A minibinder against a DUF1795 domain-containing protein

The surface covered by the binder was a stretch of beta sheet, flanked by a helix and neighboring loops, on a DUF1795 domain-containing protein from a candidate division Zixibacteria bacterium. It offered a mixture of hydrophobic, polar and charged side chains. The binder was a helical protein of 63 residues.

Target sequence: MVETNNQFVLRLPEGWEDQTAYTFMGPEVNGQRHMLNLVIDRNLSDTDLREFALDRIQPLQDALAGIETLKEEERSLPSGVAAYEWVYKWVPAPGQVIFKKNLYLIIGKQGYTFAATFTKQTFKTIGVEVDRMIESFVPGE

Starting binder: MNFVLRYLRRLVRKVRRLKGSPRFEESARKLLKIMRIVAADQDLPTQRKIKALKDEVYELMRQ

Predicted starting complex, target first:
């Protein structure tokens, strides 16, 4: 088991924007490299979890024709952190099916967006691994 | 066929048409936020193409 520890402080001068994002690379299966993306939005003005999630879901629904939501619900992670889960499939072209797991959470005034992509073959295998990765989330001090 | 890139390019054109108006800066910043949200959901090749579109928006904001 390997833990990540991404606590750090950088001082940004005026005019510099914090666009922190992490990519965790996973296995390649049938030519598809899997990964988990994590984007952090700092200094949120509104900390309503549902609004945070819907503000990020709506642009994807607008950008991606043919989304079918498979799951959308509030839940608690094992740590007790409240999260908003959105799982969907997307059919960008005939014979091409993409499965997605997105999860949104807020700690203080920082918003966290997890996003991962799977094939039909890996959704229930690598997808379970990703569920465990996201569920292991504990906010840093 | 890349629907995400087509959609984002359409939004860039809309923002470009607002150049010089009072709503330009807010609209450009909203588009940059949308691009970040959408890019986080894409594979690496698509993320790189979205980055090129983000650079176009930043250039519009500098002019």
């Amino acid at each position: 088991m390997v833990e990540t520890n991404n606590q750090f402080v950088l001082r940004l001068p005026e005019g510099w924007e914090d666009q922190t994002a992490y990519t965790f690379m996973g296995p390649e299966v049938n030519g598809q490299r899997h990964m988990l993306n994590l984007v952090i939005d700092r200094n949120l003005s509104d900390t309503d979890l549902r609004e945070f999630a819907l503000d990020r879901i709506q642009p994807l629904q607008d950008a991606l024709a043919g989304i079918e939501t498979l799951k959308e619900e509030e839940r608690s992670l094992p740590s007790g952190v409240a999260a908003y889960e959105w799982v969907y499939k997307w059919v960008p072209a005939p014979g091409q099916v993409i499965f997605k797991k997105n999860l949104y959470l807020i700690i203080g005034k920082q918003g966290y967006t997890f996003a991962a992509t799977f094939t039909k073959q890996t959704f229930k295998t690598i997808g379970v691994e990703v569920d465990r990765m996201i569920e292991s989330f504990v906010p840093g001090e | 066929m890349n629907f995400v890139l087509r959609y984002l390019r359409r939004l860039v054109r809309k923002v470009r048409r607002l150049k010089g108006s009072p709503r330009f800066e807010e609209s450009a910043r909203k588009l940059l936020k949308i691009m970040r949200i959408v890019a986080a959901d894409q594979d690496l090749p698509t993320q790189r193409k979205i980055k090129a579109l983000k650079d176009e928006v930043y250039e519009l904001m500098r002019q």

All structures and outcomes described here were computed, by predicting each complex and assessing its interface, and none was measured.

Initially, the binder's first helix laid Phe3, Val4 and Tyr7 against target residues 62 to 64, Trp90 and Pro92. Its second helix set Ile34, Ile37 and Val38 along the target helix around Pro59 and Leu60. Binder Arg36 reached target Gln19 and nearby backbone, while binder Asp41 hydrogen-bonded to target Tyr88, Lys100 and Asn102. Each variant was made from, and compared with, the best design so far, called the working design.

Val38Thr gave a large predicted loss. The valine had rested on target Leu60, and with threonine the binder could not be placed reliably. The two side chains are similar in size, so the likely cost was a hydroxyl in a hydrophobic contact.

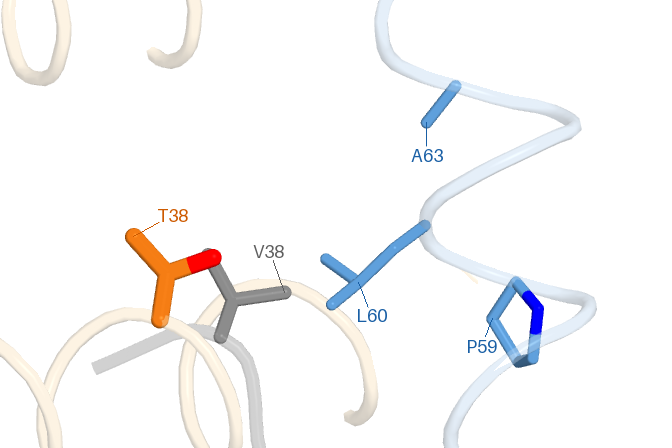
Val38Thr near target Pro59, Leu60 and Ala63, with the old side chain in gray, the new one in orange and target residues in blue. The close-ups each come from a single predicted structure, whose polar contacts are dashed; the text follows the consensus of the predictions, so the two can differ.

Ile34Asp was favored by the calculation and entered the working design. Aspartate lay against target Pro59 just as isoleucine had. Elsewhere, binder Ile37 gained target Leu60, binder Val38 gained target Ala63, and binder Phe3 traded target Pro92 for Ala65. The benefit may have come from how these neighbors settled.

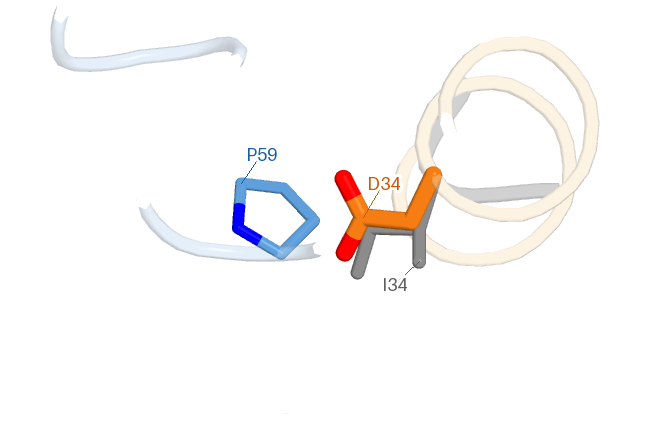
Ile34Asp beside target Pro59.

Arg36Ile, Val38Trp and Gln42Thr together were expected to hurt badly. The arginine had bound target backbone at Thr20 and Ile40 and formed a salt bridge with the target's own Asp41. The valine had sat against the target helix, and the glutamine against target Trp90. No dependable complex emerged, and the damage could not be assigned to any one mutation.

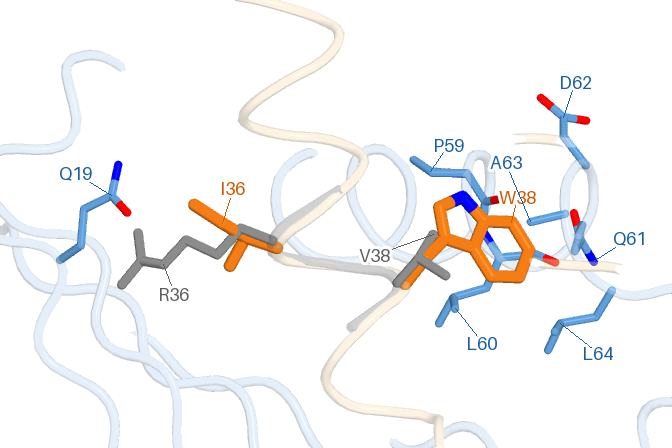
Val38Trp and Arg36Ile, overlaid on the earlier pose, with target Gln19 and Pro59 through Leu64.

Tyr7Arg was disfavored by the calculation. The ring had covered target Asp62 and Ala63; arginine kept the Ala63 contact and hydrogen-bonded to the Asp62 backbone. Binder Val4 gained target Leu64, while binder Ile37 lost target Leu60. The new hydrogen bond apparently did not make up for the aromatic packing.

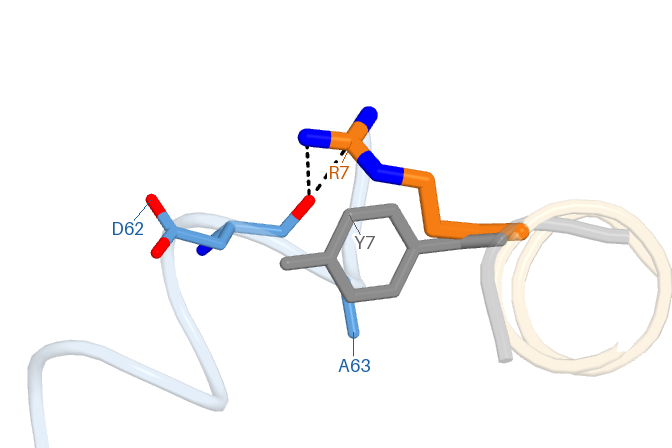
Tyr7Arg with target Asp62 and Ala63.

Combining Lys33Gln, Ala40Thr and Gln47Tyr produced a large predicted loss. Lys33 had been near the like charge of target Arg56, the Ala40 backbone had bonded to target Asn37, and Gln47 had grazed target Met35 and Asn37. The binder's placement became uncertain. Added bulk over the sheet may have outweighed any relief of repulsion, but the mutations were not tested separately.

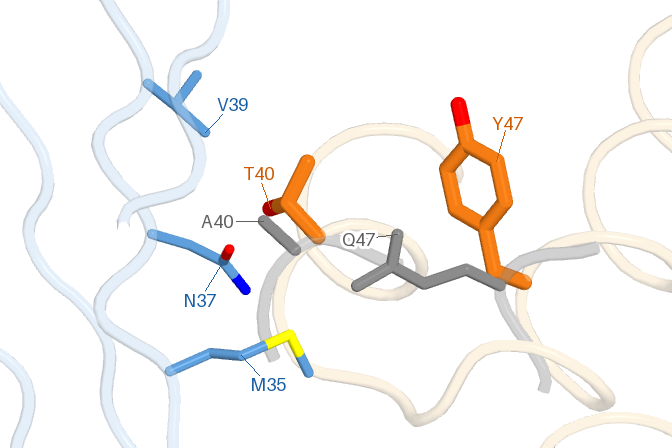
Ala40Thr and Gln47Tyr with target Met35, Asn37 and Val39.

Asp34Leu was strongly disfavored by the calculation. Replacing the aspartate beside target Pro59 left no trustworthy binding arrangement. Since isoleucine and leucine both fared worse than aspartate, this position seemed to prefer something smaller or negatively charged, although no salt bridge was seen.

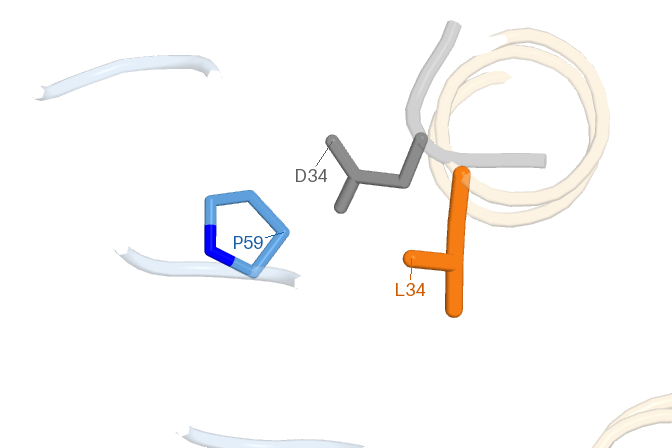
Asp34Leu next to target Pro59.

Gln47Met was expected to hurt. Glutamine had only brushed target Met35 and Asn37, and methionine brushed Asn37 alone. Such marginal contacts did not explain the result.

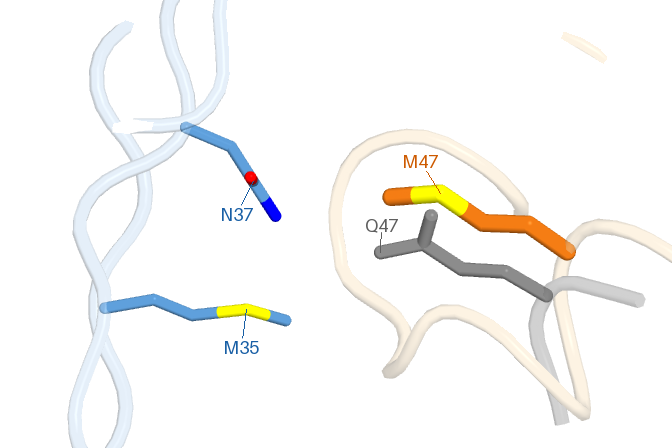
Gln47Met with target Met35 and Asn37.

Ile37Ala left the prediction about level, and the working design kept isoleucine. That side chain had touched target Arg56, Pro59 and Leu60, whereas alanine reached only Pro59. The binder also shifted, bringing its Met1 to target Gln32 and Thr117 while its Phe3 and Tyr7 lost contacts. The tie may therefore have reflected compensating changes.

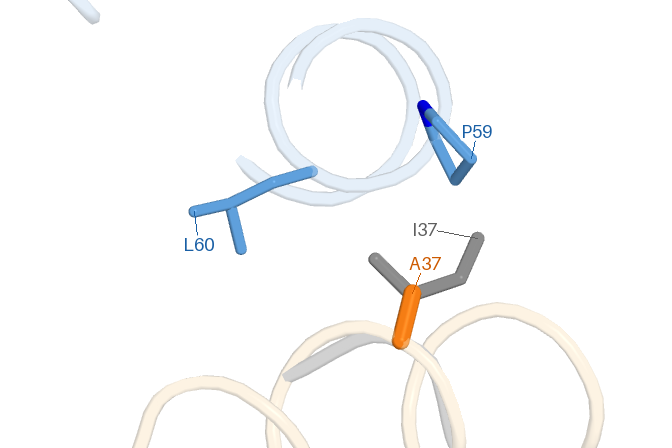
Ile37Ala with target Pro59 and Leu60, the old binder overlaid on the new pose.

Arg36Asn brought a predicted loss. Asparagine hydrogen-bonded to target Gln19 but gave up the backbone bonds to target Thr20 and Ile40 and the salt bridge to target Asp41. A short, neutral side chain presumably lacked both the reach and the charge for this site.

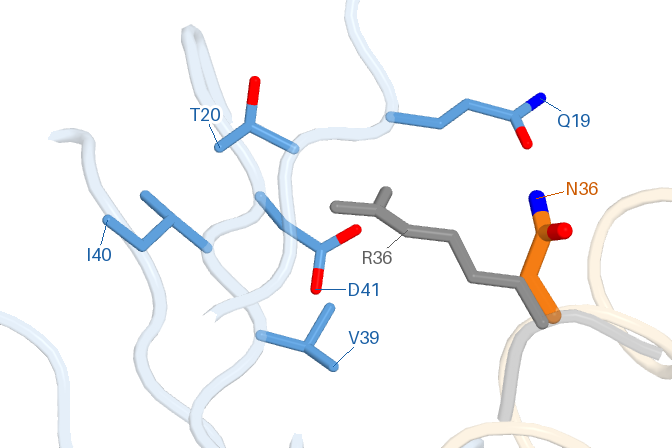
Arg36Asn with target Gln19, Thr20, Val39, Ile40 and Asp41.

For Ile37Gln, the predicted loss was large. Isoleucine had spanned target Arg56, Pro59 and Leu60, and glutamine yielded no convincing complex. Because alanine had been tolerated, lost bulk was a less likely cause than a poorly satisfied amide against the target helix.

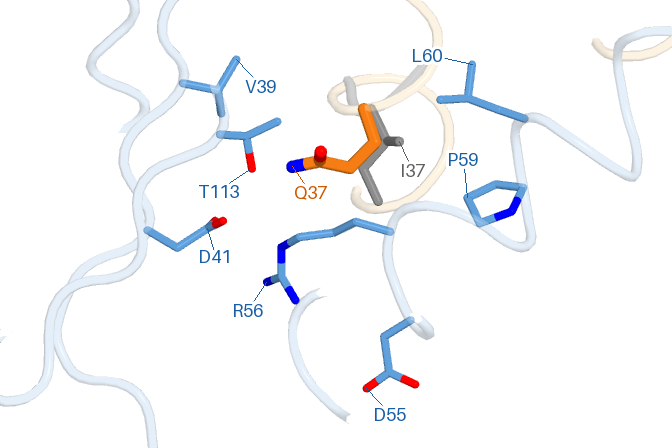
Ile37Gln among target residues including Asp55, Arg56, Pro59 and Leu60.

Gln42Met gave a large predicted gain and joined Asp34 in the working design. From the loop after the binder's second helix, glutamine had contacted target Trp90. Methionine kept that contact and added target Leu64, suggesting that a flexible, nonpolar side chain suited the hydrophobic surface between the two.

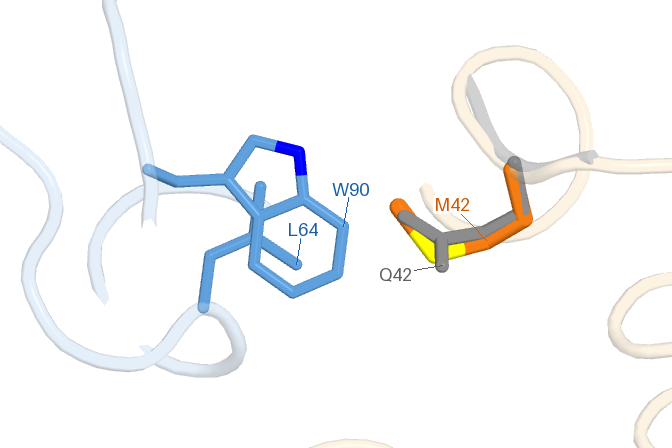
Gln42Met with target Leu64 and Trp90.

Tyr7Gln was expected to hurt considerably. Where tyrosine had lain across target Asp62 and Ala63, glutamine hardly reached them. Together with the arginine result, this pointed to the value of a broad ring at the end of the target helix.

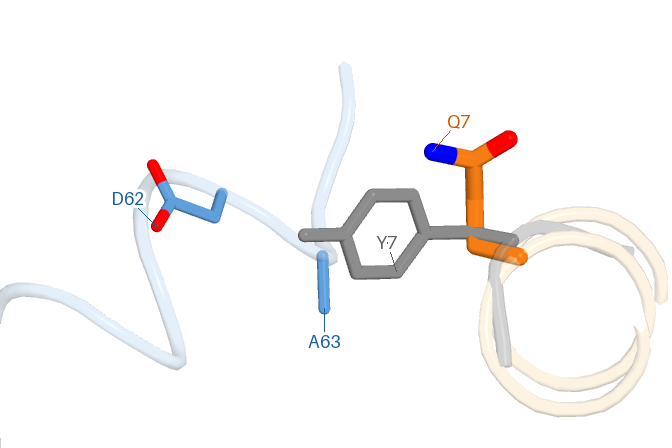
Tyr7Gln beside target Asp62 and Ala63.

Met1Arg, Arg36Phe and Asp41Gly, made together, were heavily disfavored by the calculation. Met1 had no consistent partner, but binder Arg36 and Asp41 had each supported a polar network, and the variant had no reliable placement. Losing those side chains was a plausible cause, though their shares could not be separated.

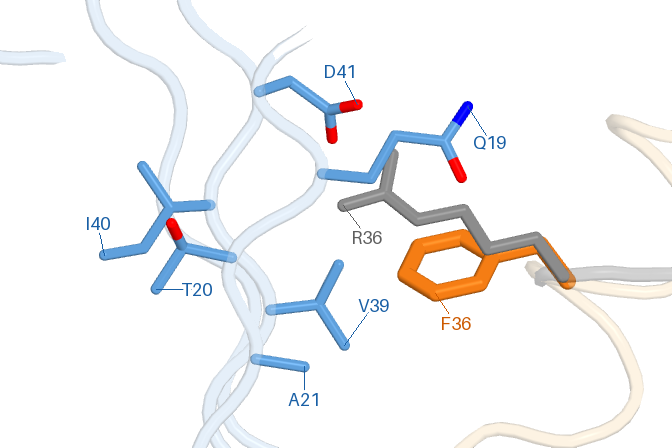
Arg36Phe, overlaid on the earlier pose, with target Gln19 through Ala21 and Val39 through Asp41.

Ile37Tyr made essentially no predicted difference and was not kept. Tyrosine leaned on target Arg56 and hydrogen-bonded to it, giving up Pro59 and Leu60. Binder Met1 gained target Trp90 and binder Arg36 bonded to the target Thr20 backbone, while binder Asp41 lost its salt bridge to target Lys100. These exchanges appeared to cancel.

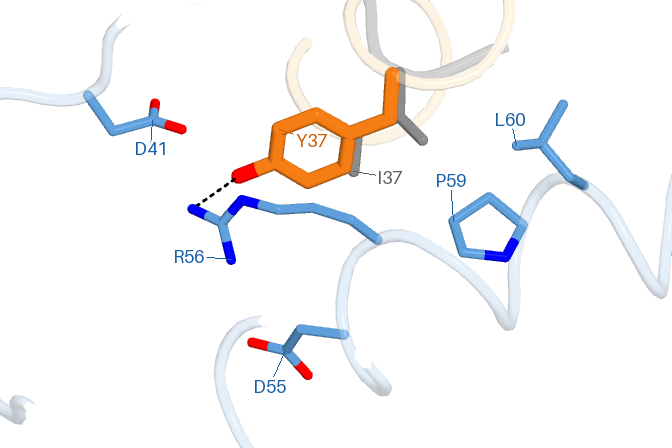
Ile37Tyr with target Asp41, Asp55, Arg56, Pro59 and Leu60.

Val4Leu, Ala40Gly and Leu44Pro were expected to help as a set, and all three passed into the working design. Leu4 contacted target Ala63 and Leu64, where valine had met Leu64 and Trp90. Gly40 preserved the backbone bond to target Asn37. Pro44, in the third helix, only skimmed target Met35, where leucine had engaged Met25 and Met35. Nearby, the binder's Met42 backbone gained a bond to target Asn37 and its Asp43 settled on target Met35, although binder Phe3, Ile37 and Val38 shed some packing. Glycine and proline may have reshaped the turn between the helices, but no single mutation could be credited.

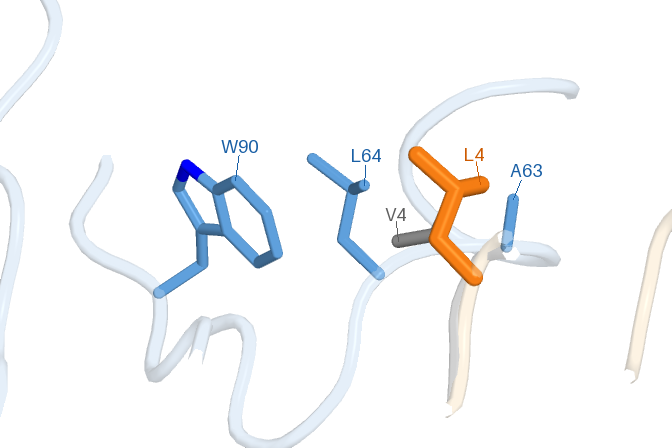
Val4Leu with target Ala63, Leu64 and Trp90.

Arg36Tyr led to a large predicted loss. Arginine had touched target Gln19, bonded to the target Ile40 backbone and paired with target Asp41; with tyrosine, the docking was uncertain. As with asparagine, the missing long, positively charged side chain was the probable reason.

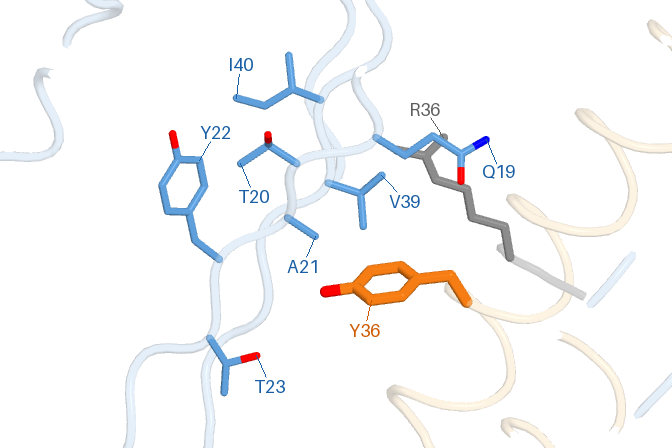
Arg36Tyr with target Gln19 through Thr23, Val39 and Ile40.

Pro44Lys was sharply disfavored by the calculation. Proline had made only glancing contact with target Met35, too little to explain why no credible complex remained. Lysine may have altered the start of the third helix, or brought charge to a surface that had accepted nonpolar leucine and proline.

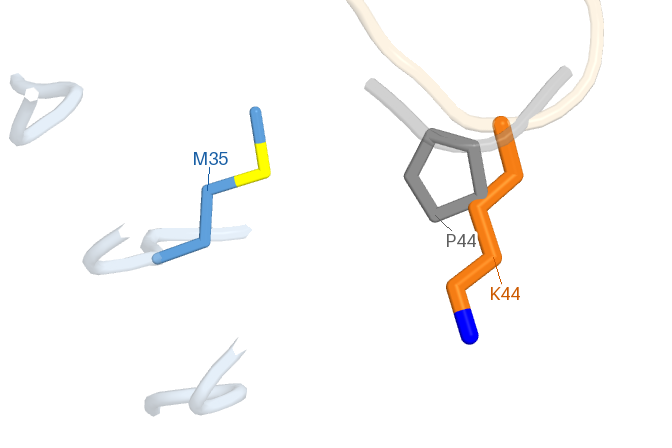
Pro44Lys, overlaid on the earlier pose, beside target Met35.

Asp41Asn in the binder was roughly neutral in the calculation, so aspartate stayed. Asparagine retained the contact with target Leu60, the backbone bond to target Lys100 and the hydrogen bond to target Asn102. It lost the bond to target Tyr88 and the packing against Lys100. The negative charge thus seemed dispensable in this design.

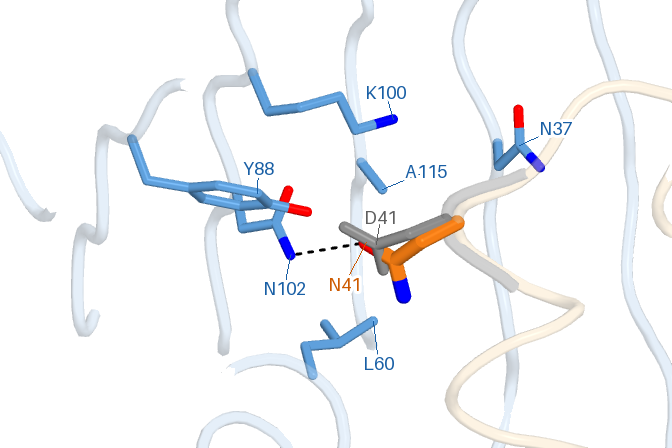
Binder Asp41Asn with target Asn37, Leu60, Tyr88, Lys100, Asn102 and Ala115.

The best design overall carried Val4Leu, Ile34Asp, Ala40Gly, Gln42Met and Leu44Pro. It represented a large predicted gain over the start, and its interface was modelled with confidence.

Final binder: MNFLLRYLRRLVRKVRRLKGSPRFEESARKLLKDMRIVAGDMDPPTQRKIKALKDEVYELMRQ

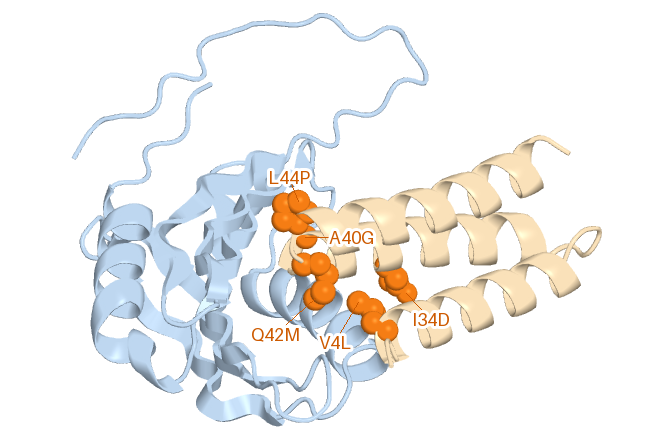
The final complex, with the target in pale blue, the binder in pale orange and the side chains that differ from the start as orange spheres.

Against this target, the predictions favored hydrophobic packing along the helix and toward Trp90, supported by specific polar contacts. The clearest gain came from methionine at binder position 42, spanning target Leu64 and Trp90. The calculations also preferred nonpolar valine at 38 against target Pro59 and Leu60, an aromatic ring at 7 over target Asp62 and Ala63, and aspartate at 34. Position 36 was best served by arginine, reaching target Asp41 and the Ile40 backbone, while binder position 41 accepted either aspartate or asparagine as a partner for target Asn102. Position 37 tolerated isoleucine, alanine or tyrosine, and binder Leu4, Gly40 and Pro44 were supported only as a group. The predictions argued against a hydroxyl at binder position 38, branched hydrophobic residues at 34, glutamine at 37, lysine at 44 and methionine at 47, and against giving up either the ring at 7 or the arginine at 36.